# Designing a minibinder for a YwpF-like protein

The target is a YwpF-like protein from Bacillaceae.

Target sequence: MKTFRLVSIQLLLMQQDKINTRIVPLKEGLIINREETDKSWLIEAVVPTDDKEFFQEKQDRKETVVLEVIITDRNNEPAMMTGTVRDTIMLEDSISVMIDAKMAASKDDVSNLILEGVIEDGYTGDALLKEFSDRKEDHVRWSKKLAERIYNELPV

Starting binder: MSLKEELQKLANFLKKLIPMSARNIERLIKRGDYKEAIKIMKRLYDNFKDAFDEEERKAFESFFKKAQ

The predicted pose of the binder on its target:
């Protein structure tokens, strides 16, 4: 079991058929790799009490949410995960939110997602190569596309 | 060992893993709010149980059994 600092967490939420980003003001964060088998993670996020009802609702409804996290160093590449809120614990001036999470996609999954979009938009030849490269560098664009796919594939 | 000292020992185990949540428990202990400290500690322990070694788990579980 390995522990890491959770530096940043954002939720990508499907609202009215669009992905909206919810920034979570993180007072303290921990992310733990729980298993050797494959990629079960536990997140503890200490957040302002203003967010209590939001996380409690996600917990009560057992909703899967798409997460974008930065681990260890603020300059690291964001990782895309899916998670469910396991517990929300009221502290004196904050809440401790526990999230069961797993990696949302491999590098290959992201590359296939981008390539599918480039082909669908009609690019070929050298133009396809350039557009693929441009979209791969546009993290905001492909992370939203990935989140849309994840939510559309979830059982209701 | 007193209740206060025993709770602080367990809070120290939590502090290695989740320091801000453990500090909240420490504040409750210093104020003498032991019922609330135990309640929060048990919820945190149940969530992180597998992250503790066997000796630490025995200490938590022995304490919670006595506190029933």
């Amino acid at each position: 079991m390995k522990t890491f600092r959770l530096v940043s967490i954002q939720l990508l939420l499907m609202q009215q058929d669009k992905i909206n980003t919810r920034i979570v003001p993180l007072k303290e964060g921990l992310i733990i790799n729980r298993e050797e088998t494959d990629k079960s993670w536990l997140i503890e996020a200490v957040v302002p009490t203003d967010d209590k009802e939001f996380f409690q609702e996600k917990q009560d409804r057992k909703e899967t949410v798409v997460l974008e996290v930065i681990i260890t160093d603020r300059n690291n590449e964001p990782a895309m995960m899916t998670g469910t809120v396991r517990d929300t614990i009221m502290l004196e001036d904050s809440i401790s939110v526990m999230i069961d999470a797993k990696m949302a996609a491999s590098k290959d999954d992201v590359s296939n997602l981008i390539l599918e979009g480039v082909i669908e938009d009609g690019y070929t030849g050298d133009a396809l190569l350039k557009e693929f490269s441009d979209r791969k560098e546009d993290h905001v664009r492909w992370s939203k596309k990935l989140a849309e796919r994840i939510y559309n594939e979830l059982p209701v | 060992m007193s209740l206060k000292e025993e709770l602080q020992k367990l809070a120290n185990f939590l502090k290695k893993l989740i320091p801000m949540s453990a500090r909240n428990i420490e504040r409750l202990i210093k104020r003498g709010d032991y019922k609330e400290a135990i309640k929060i500690m048990k919820r945190l322990y149940d969530n992180f149980k597998d992250a503790f070694d066997e000796e630490e788990r025995k200490a938590f579980e022995s304490f919670f059994k006595k506190a029933q």

All structures and binding effects here are computed predictions, not measurements.

## Helices 2 and 3 and the loop before helix 2

The first step is R31N in the binder's helix 2, where R31 forms a salt bridge with target E92. Predicted binding comes out about equal to the starting design, which remains the baseline. N31 makes no lasting contact, but binder R27 also pairs with E92 and now packs against it, probably making R31 dispensable.

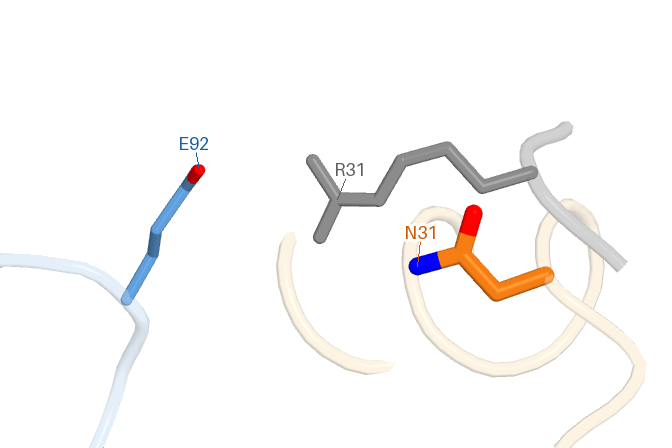
R31N beside target E92, with the old side chain gray, the new one orange and target residues blue. These views use one predicted model apiece and draw its polar contacts as dashes; the description keeps to bonds found in a majority of the models.

Next is D50E in helix 3, where D50 only grazes target M1. The variant behaves as an improved binder in the model and becomes the baseline. E50 forms a salt bridge with target R34, although it lies near the like-charged E36 and binder L17 loses contact with target L30. The longer side chain may suit this spot, with the charge pair not necessarily responsible.

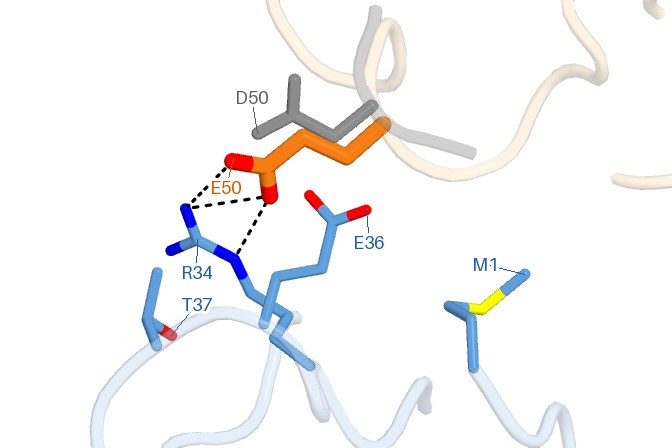
D50E with target M1, R34, E36 and T37.

I18Y changes a binder loop residue that packs against target L30 and E44. The result is a far looser predicted binder, so I18 stays. No reliable pose emerges to explain why, though the ring may simply be too large.

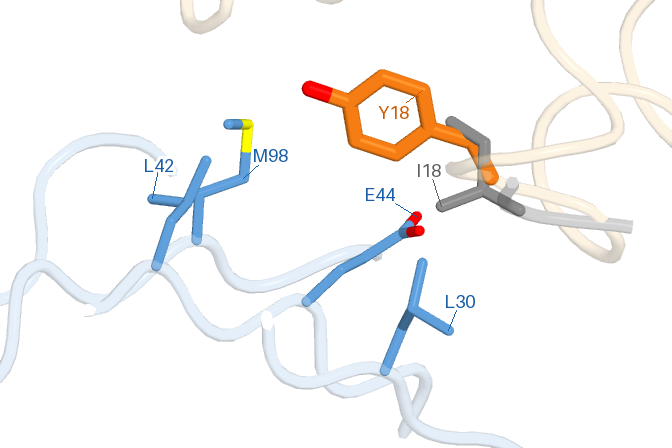
I18Y with target L30, L42, E44 and M98.

A51L replaces a helix 3 alanine that brushes target M1 and I32. Computed binding comes out weaker, and the mutation is dropped. Leucine packs against both, but binder N24 and N47 lose hydrogen bonds to target E92 and R86, respectively. The added bulk probably shifts the binder.

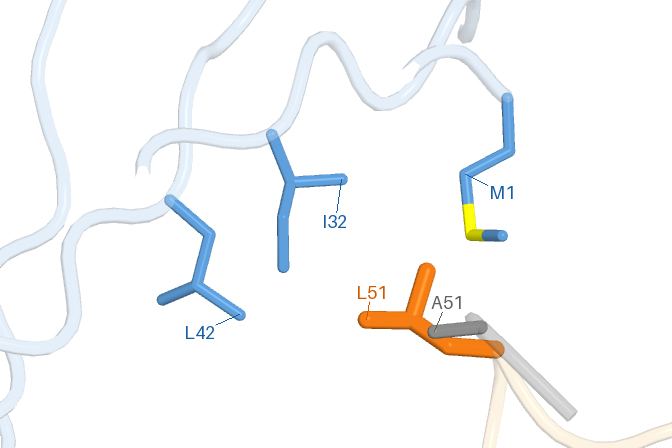
A51L with target M1, I32 and L42.

R43D reverses a charge in helix 3. R43 pairs with target D87, hydrogen-bonds to the T88 backbone and packs on I89. The variant is predicted to be a poorer binder and is set aside. Only the I89 contact survives, and an acid near D87 is likely repelled.

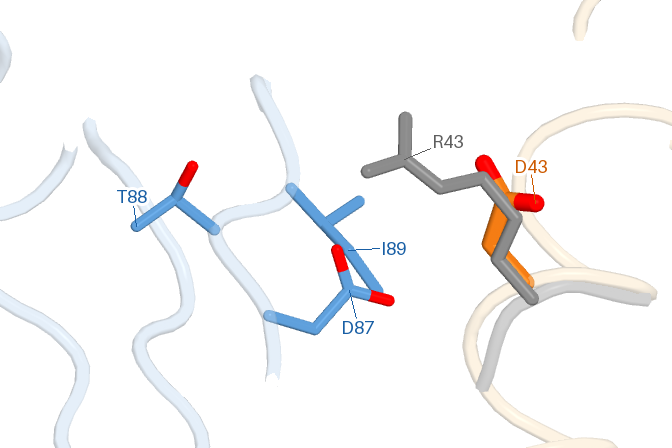
R43D with target D87, T88 and I89.

## Around the target's E28 and E44

P19K and M20Y arrive together in helix 2. P19 rests on target E28, while M20 packs on K27 and E28 and makes a backbone hydrogen bond to E28. The pair gives a tighter predicted binder, and both are carried forward. K19 hardly reaches E28. Y20 keeps methionine's contacts, adds packing on V46 and hydrogen-bonds to D93, while binder L17 regains target L30. A ring with a polar tip plausibly suits this mixed surface, but the two mutations cannot be credited separately.

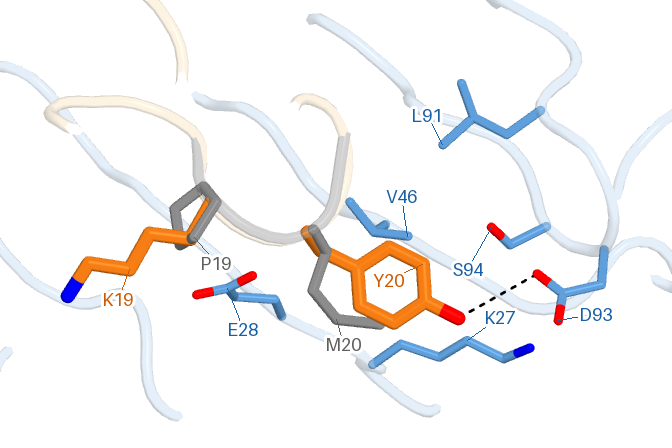
P19K and M20Y with target K27, E28, V46, L91, D93 and S94.

Y20G removes that ring from target K27, E28, V46 and D93. Modelled binding comes out weaker, so tyrosine stays. Glycine just skims E28 and V46, and a new hydrogen bond from binder S21 to target S96 apparently cannot compensate. Glycine may also destabilize the helix.

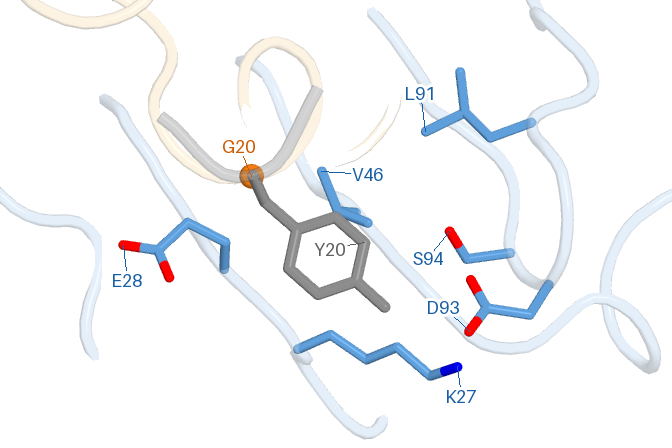
Y20G with target K27, E28, V46, L91, D93 and S94.

F48R alters a helix 3 residue packed against target I32, L42, E44 and M98. It behaves as a severely compromised binder in the prediction and is discarded. Arginine gains a salt bridge with E44 but gives up the packing, and binder L17 leaves target L30. A charge pair seems a poor trade for covering this largely hydrophobic patch.

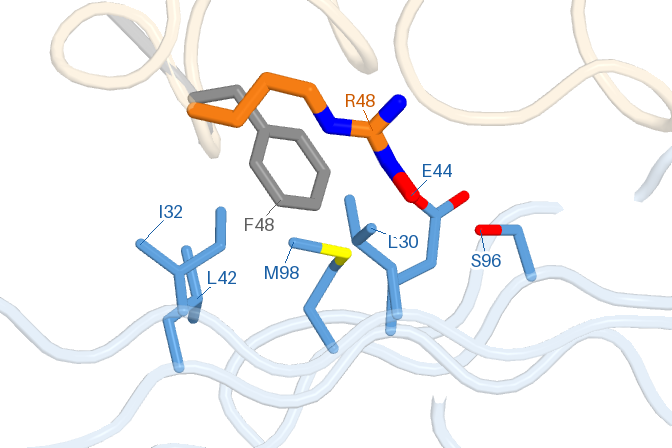
F48R with target L30, I32, L42, E44, S96 and M98.

Back in the loop, I18T replaces the isoleucine lying against target E44. The resulting binder is predicted to be tighter and becomes the baseline. T18 hydrogen-bonds to E44, and binder F48 now also packs on target L30. A compact hydroxyl side chain probably suits the carboxylate better than either isoleucine or bulky tyrosine.

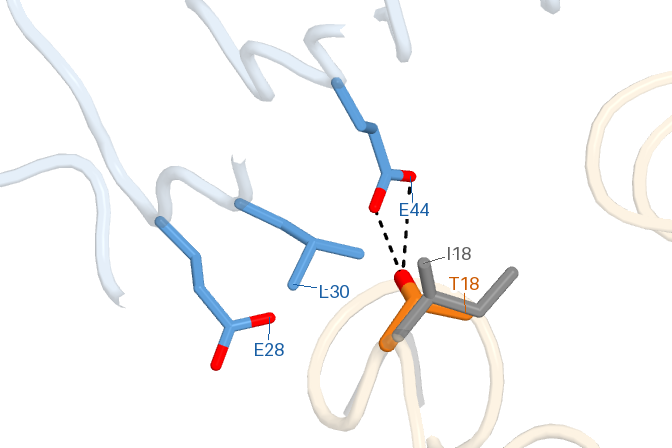
I18T with target E28, L30 and E44.

S21W changes a helix 2 serine that also hydrogen-bonds to target E44. Predicted binding comes out much weaker, and S21 is retained. Tryptophan keeps a hydrogen bond to E44 and packs against it, I89, L91 and S96, while binder T18 gains packing too. However, binder Y20 loses target D93 and binder F48 loses target L30, suggesting that the ring wedges its neighbors out of place.

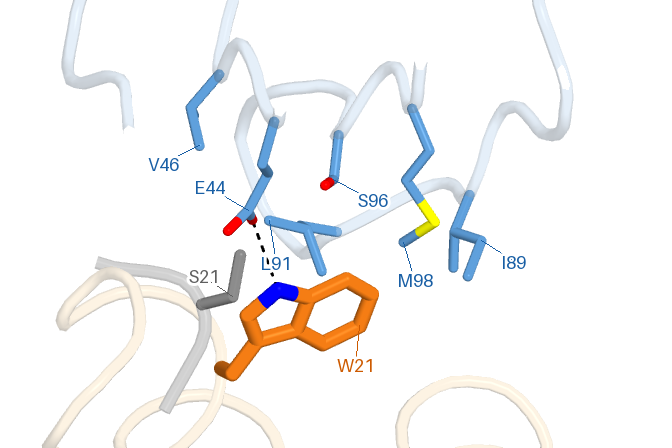
S21W with target E44, V46, I89, L91, S96 and M98.

## Helix 3, from the target's R34 to I89

E50D and A51D are made together, changing the binder's partner for target R34 and the alanine near target M1 and I32. The variant behaves as equivalent to the baseline in the model and is not adopted. D50 has no stable contact, but D51 packs on M1 and I32 and takes over the R34 salt bridge. Binder N47 switches its backbone hydrogen bond from target R86 to R34. One acid may be standing in for the other.

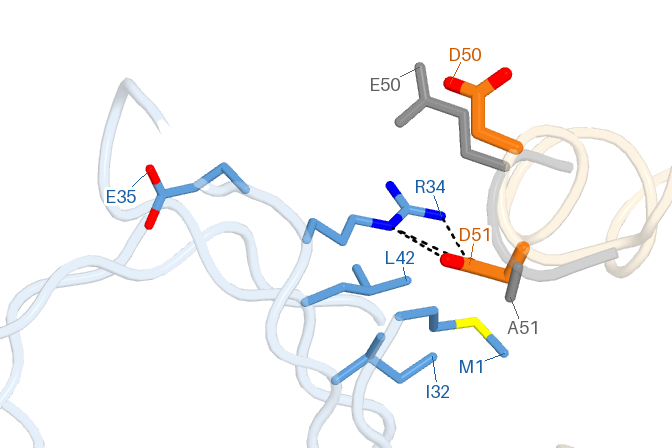
E50D and A51D with target M1, I32, R34, E35 and L42.

L44M swaps the binder leucine that packs on target I89. This binder is predicted to be about as tight as the baseline, which stands. Methionine keeps I89 and adds target M98, so a flexible hydrophobe of similar size seems to serve equally well.

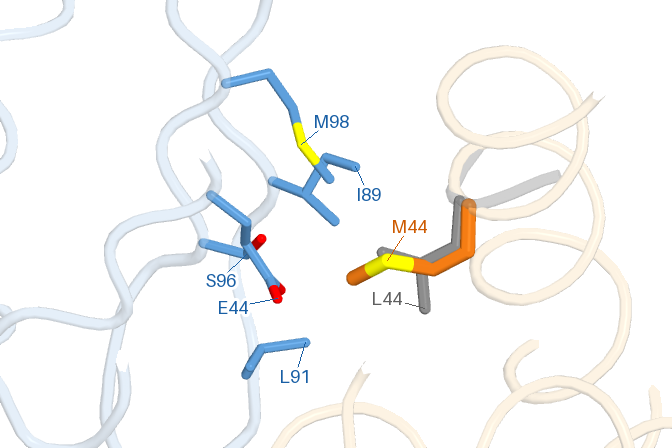
L44M with target E44, I89, L91, S96 and M98.

E50Q neutralizes the side chain paired with target R34. Computed binding comes out about equal, and E50 stays. Glutamine only brushes target M1, R34 and E36, so the salt bridge looks optional. Length may matter more, or losing the bridge may be offset by less repulsion from E36.

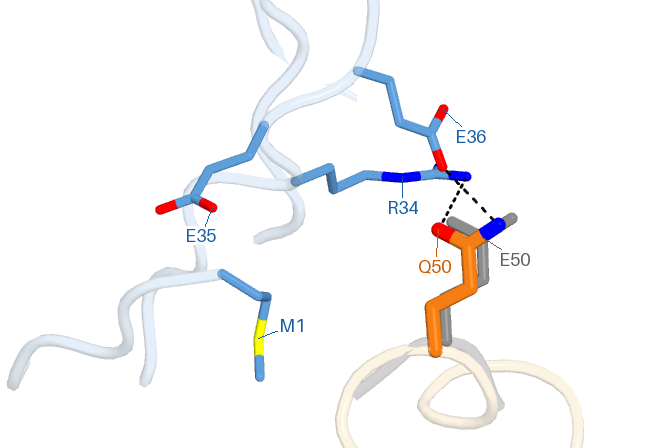
E50Q with target M1, R34, E35 and E36.

L44Y and E50T together change the binder's contacts with target I89 and R34. The variant is modelled as a badly compromised binder and is dropped. Y44 packs on target I89 and M98 and hydrogen-bonds to target E44 and S96, while T50 scarcely touches M1 and R34. Since the bridge appears optional, crowding by tyrosine is a suspect, but the shorter threonine could contribute.

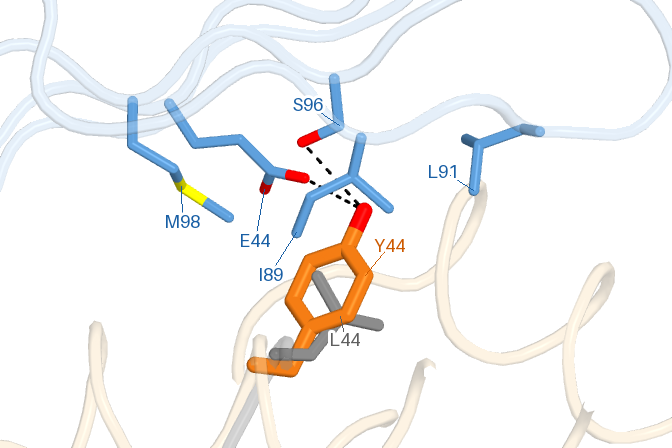
L44Y with target E44, I89, L91, S96 and M98.

## Polar and hydrophobic contacts along the target's strands

Y20S is combined with N47I. Y20 covers target K27, E28, V46 and L91 and hydrogen-bonds to E28 and D93. N47, in helix 3, hydrogen-bonds to target R86 and D87 and packs on M98. The result is a much looser predicted binder, and neither mutation is kept. S20 bonds to E28 and touches V46 but loses the rest, while I47 packs on L42 and M98 without asparagine's hydrogen bonds. Both losses probably cost something, in unknown shares.

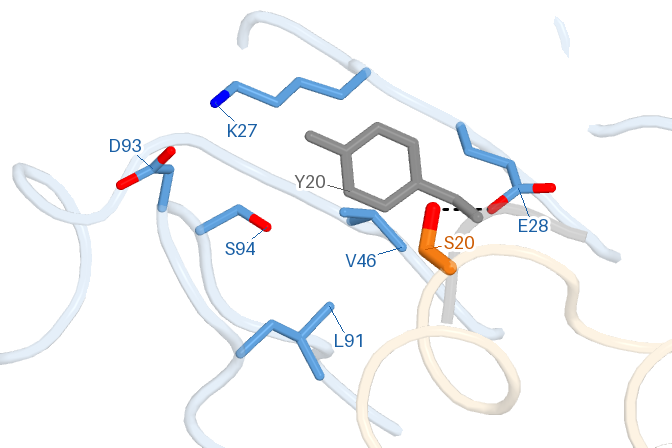
Y20S with target K27, E28, V46, L91, D93 and S94.

R43K replaces the arginine contacting target D87, T88 and I89. Predicted binding comes out about level with the baseline, which is unchanged. Like aspartate, lysine keeps only the I89 packing, yet it fares better. That suggests a long, positive side chain matters more than arginine's particular bonds.

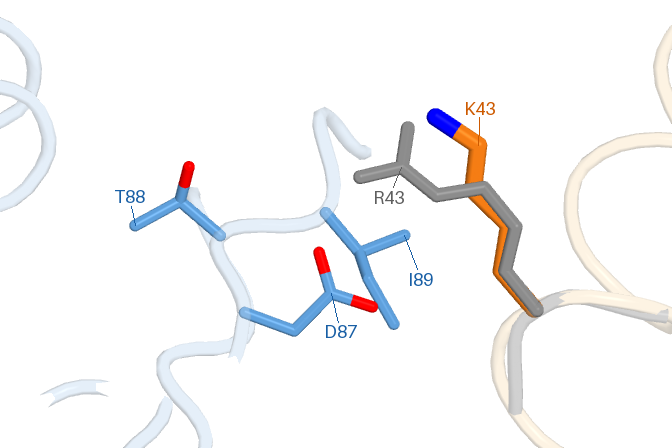
R43K with target D87, T88 and I89.

L44T and E50L again alter the residues facing target I89 and R34. The variant behaves as a poorer binder in the model and is set aside. T44 barely reaches I89, and L50 only skims target M1 and E36. Lost hydrophobic packing is a plausible cause, although neither mutation is tested alone.

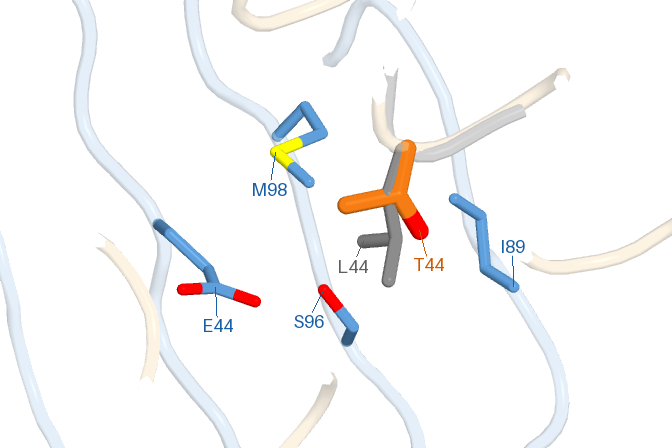
L44T with target E44, I89, S96 and M98.

L44R puts a charge in place of the leucine against target I89. The resulting binder is predicted to be far looser, so leucine stays. Arginine pairs with target E44 and hydrogen-bonds to S96, and binder T18 gains packing. But the I89 contact disappears, and binder S21, Y20 and F48 lose target E44, D93 and L30, respectively. Arginine seems to compete for E44 and disturb the surrounding fit.

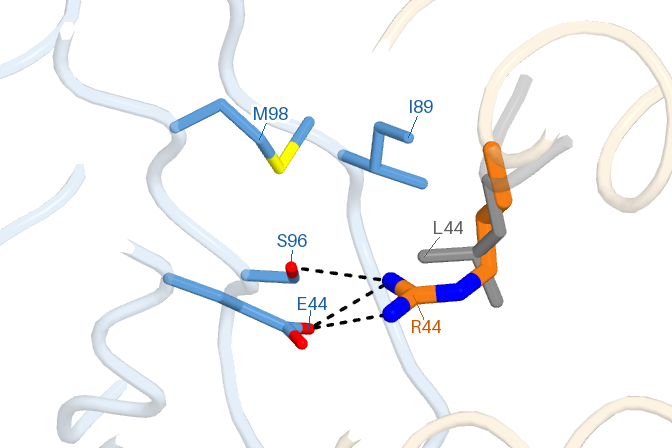
L44R with target E44, I89, S96 and M98.

I40S shrinks a helix 3 residue that lightly touches target I89, M90 and L91. Computed binding comes out much weaker, and I40 is retained. Serine only grazes I89. Such faint contacts do not explain the drop, so isoleucine may be supporting the binder's own fold.

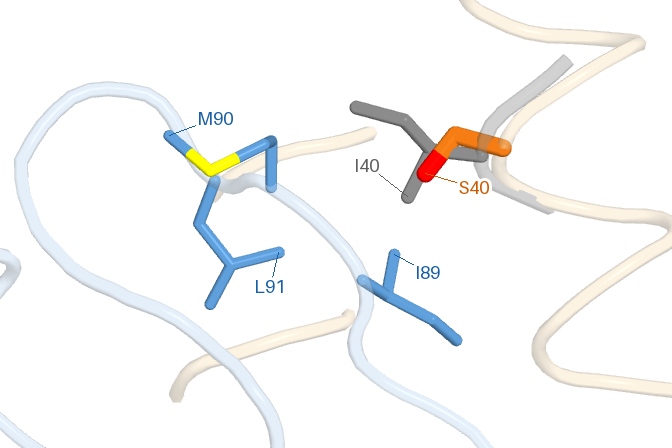
I40S with target I89, M90 and L91.

## What this target wants from a binder

The best design carries I18T, P19K, M20Y and D50E. It has a confidently modelled interface and is predicted to bind far better than the start.

Final binder: MSLKEELQKLANFLKKLTKYSARNIERLIKRGDYKEAIKIMKRLYDNFKEAFDEEERKAFESFFKKAQ

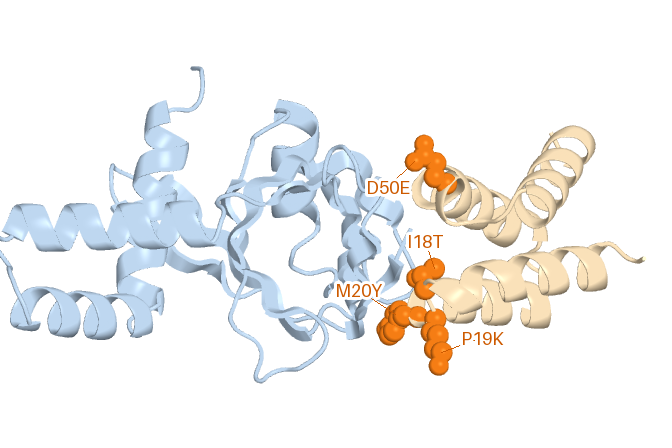
The final complex, with the target pale blue, the binder pale orange and the changed side chains as orange spheres.

The predictions favor a hydrophobic center, with binder F48 on target L30, I32, L42 and M98, leucine or methionine at binder position 44 against target I89, and I40 preserved. Target E44 is best met by small hydroxyl side chains, binder T18 and S21. Binder Y20 supplies a ring that spans target K27, E28, V46 and L91 and reaches D93.

Around that center, they favor arginine or lysine at binder position 43 near target D87, and glutamate or glutamine at 50 near target R34. Binder N47 bonds to target R86 and D87, and binder N24 and R27 hold target E92, though their individual value is untested. Binder R31 appears replaceable.

They argue against large rings at binder positions 18 and 21, and possibly 44, as well as leucine at 51, glycine at 20, aspartate at 43 and arginine at 44 or 48. On this target, new contacts often fail to improve predicted binding when they displace existing ones.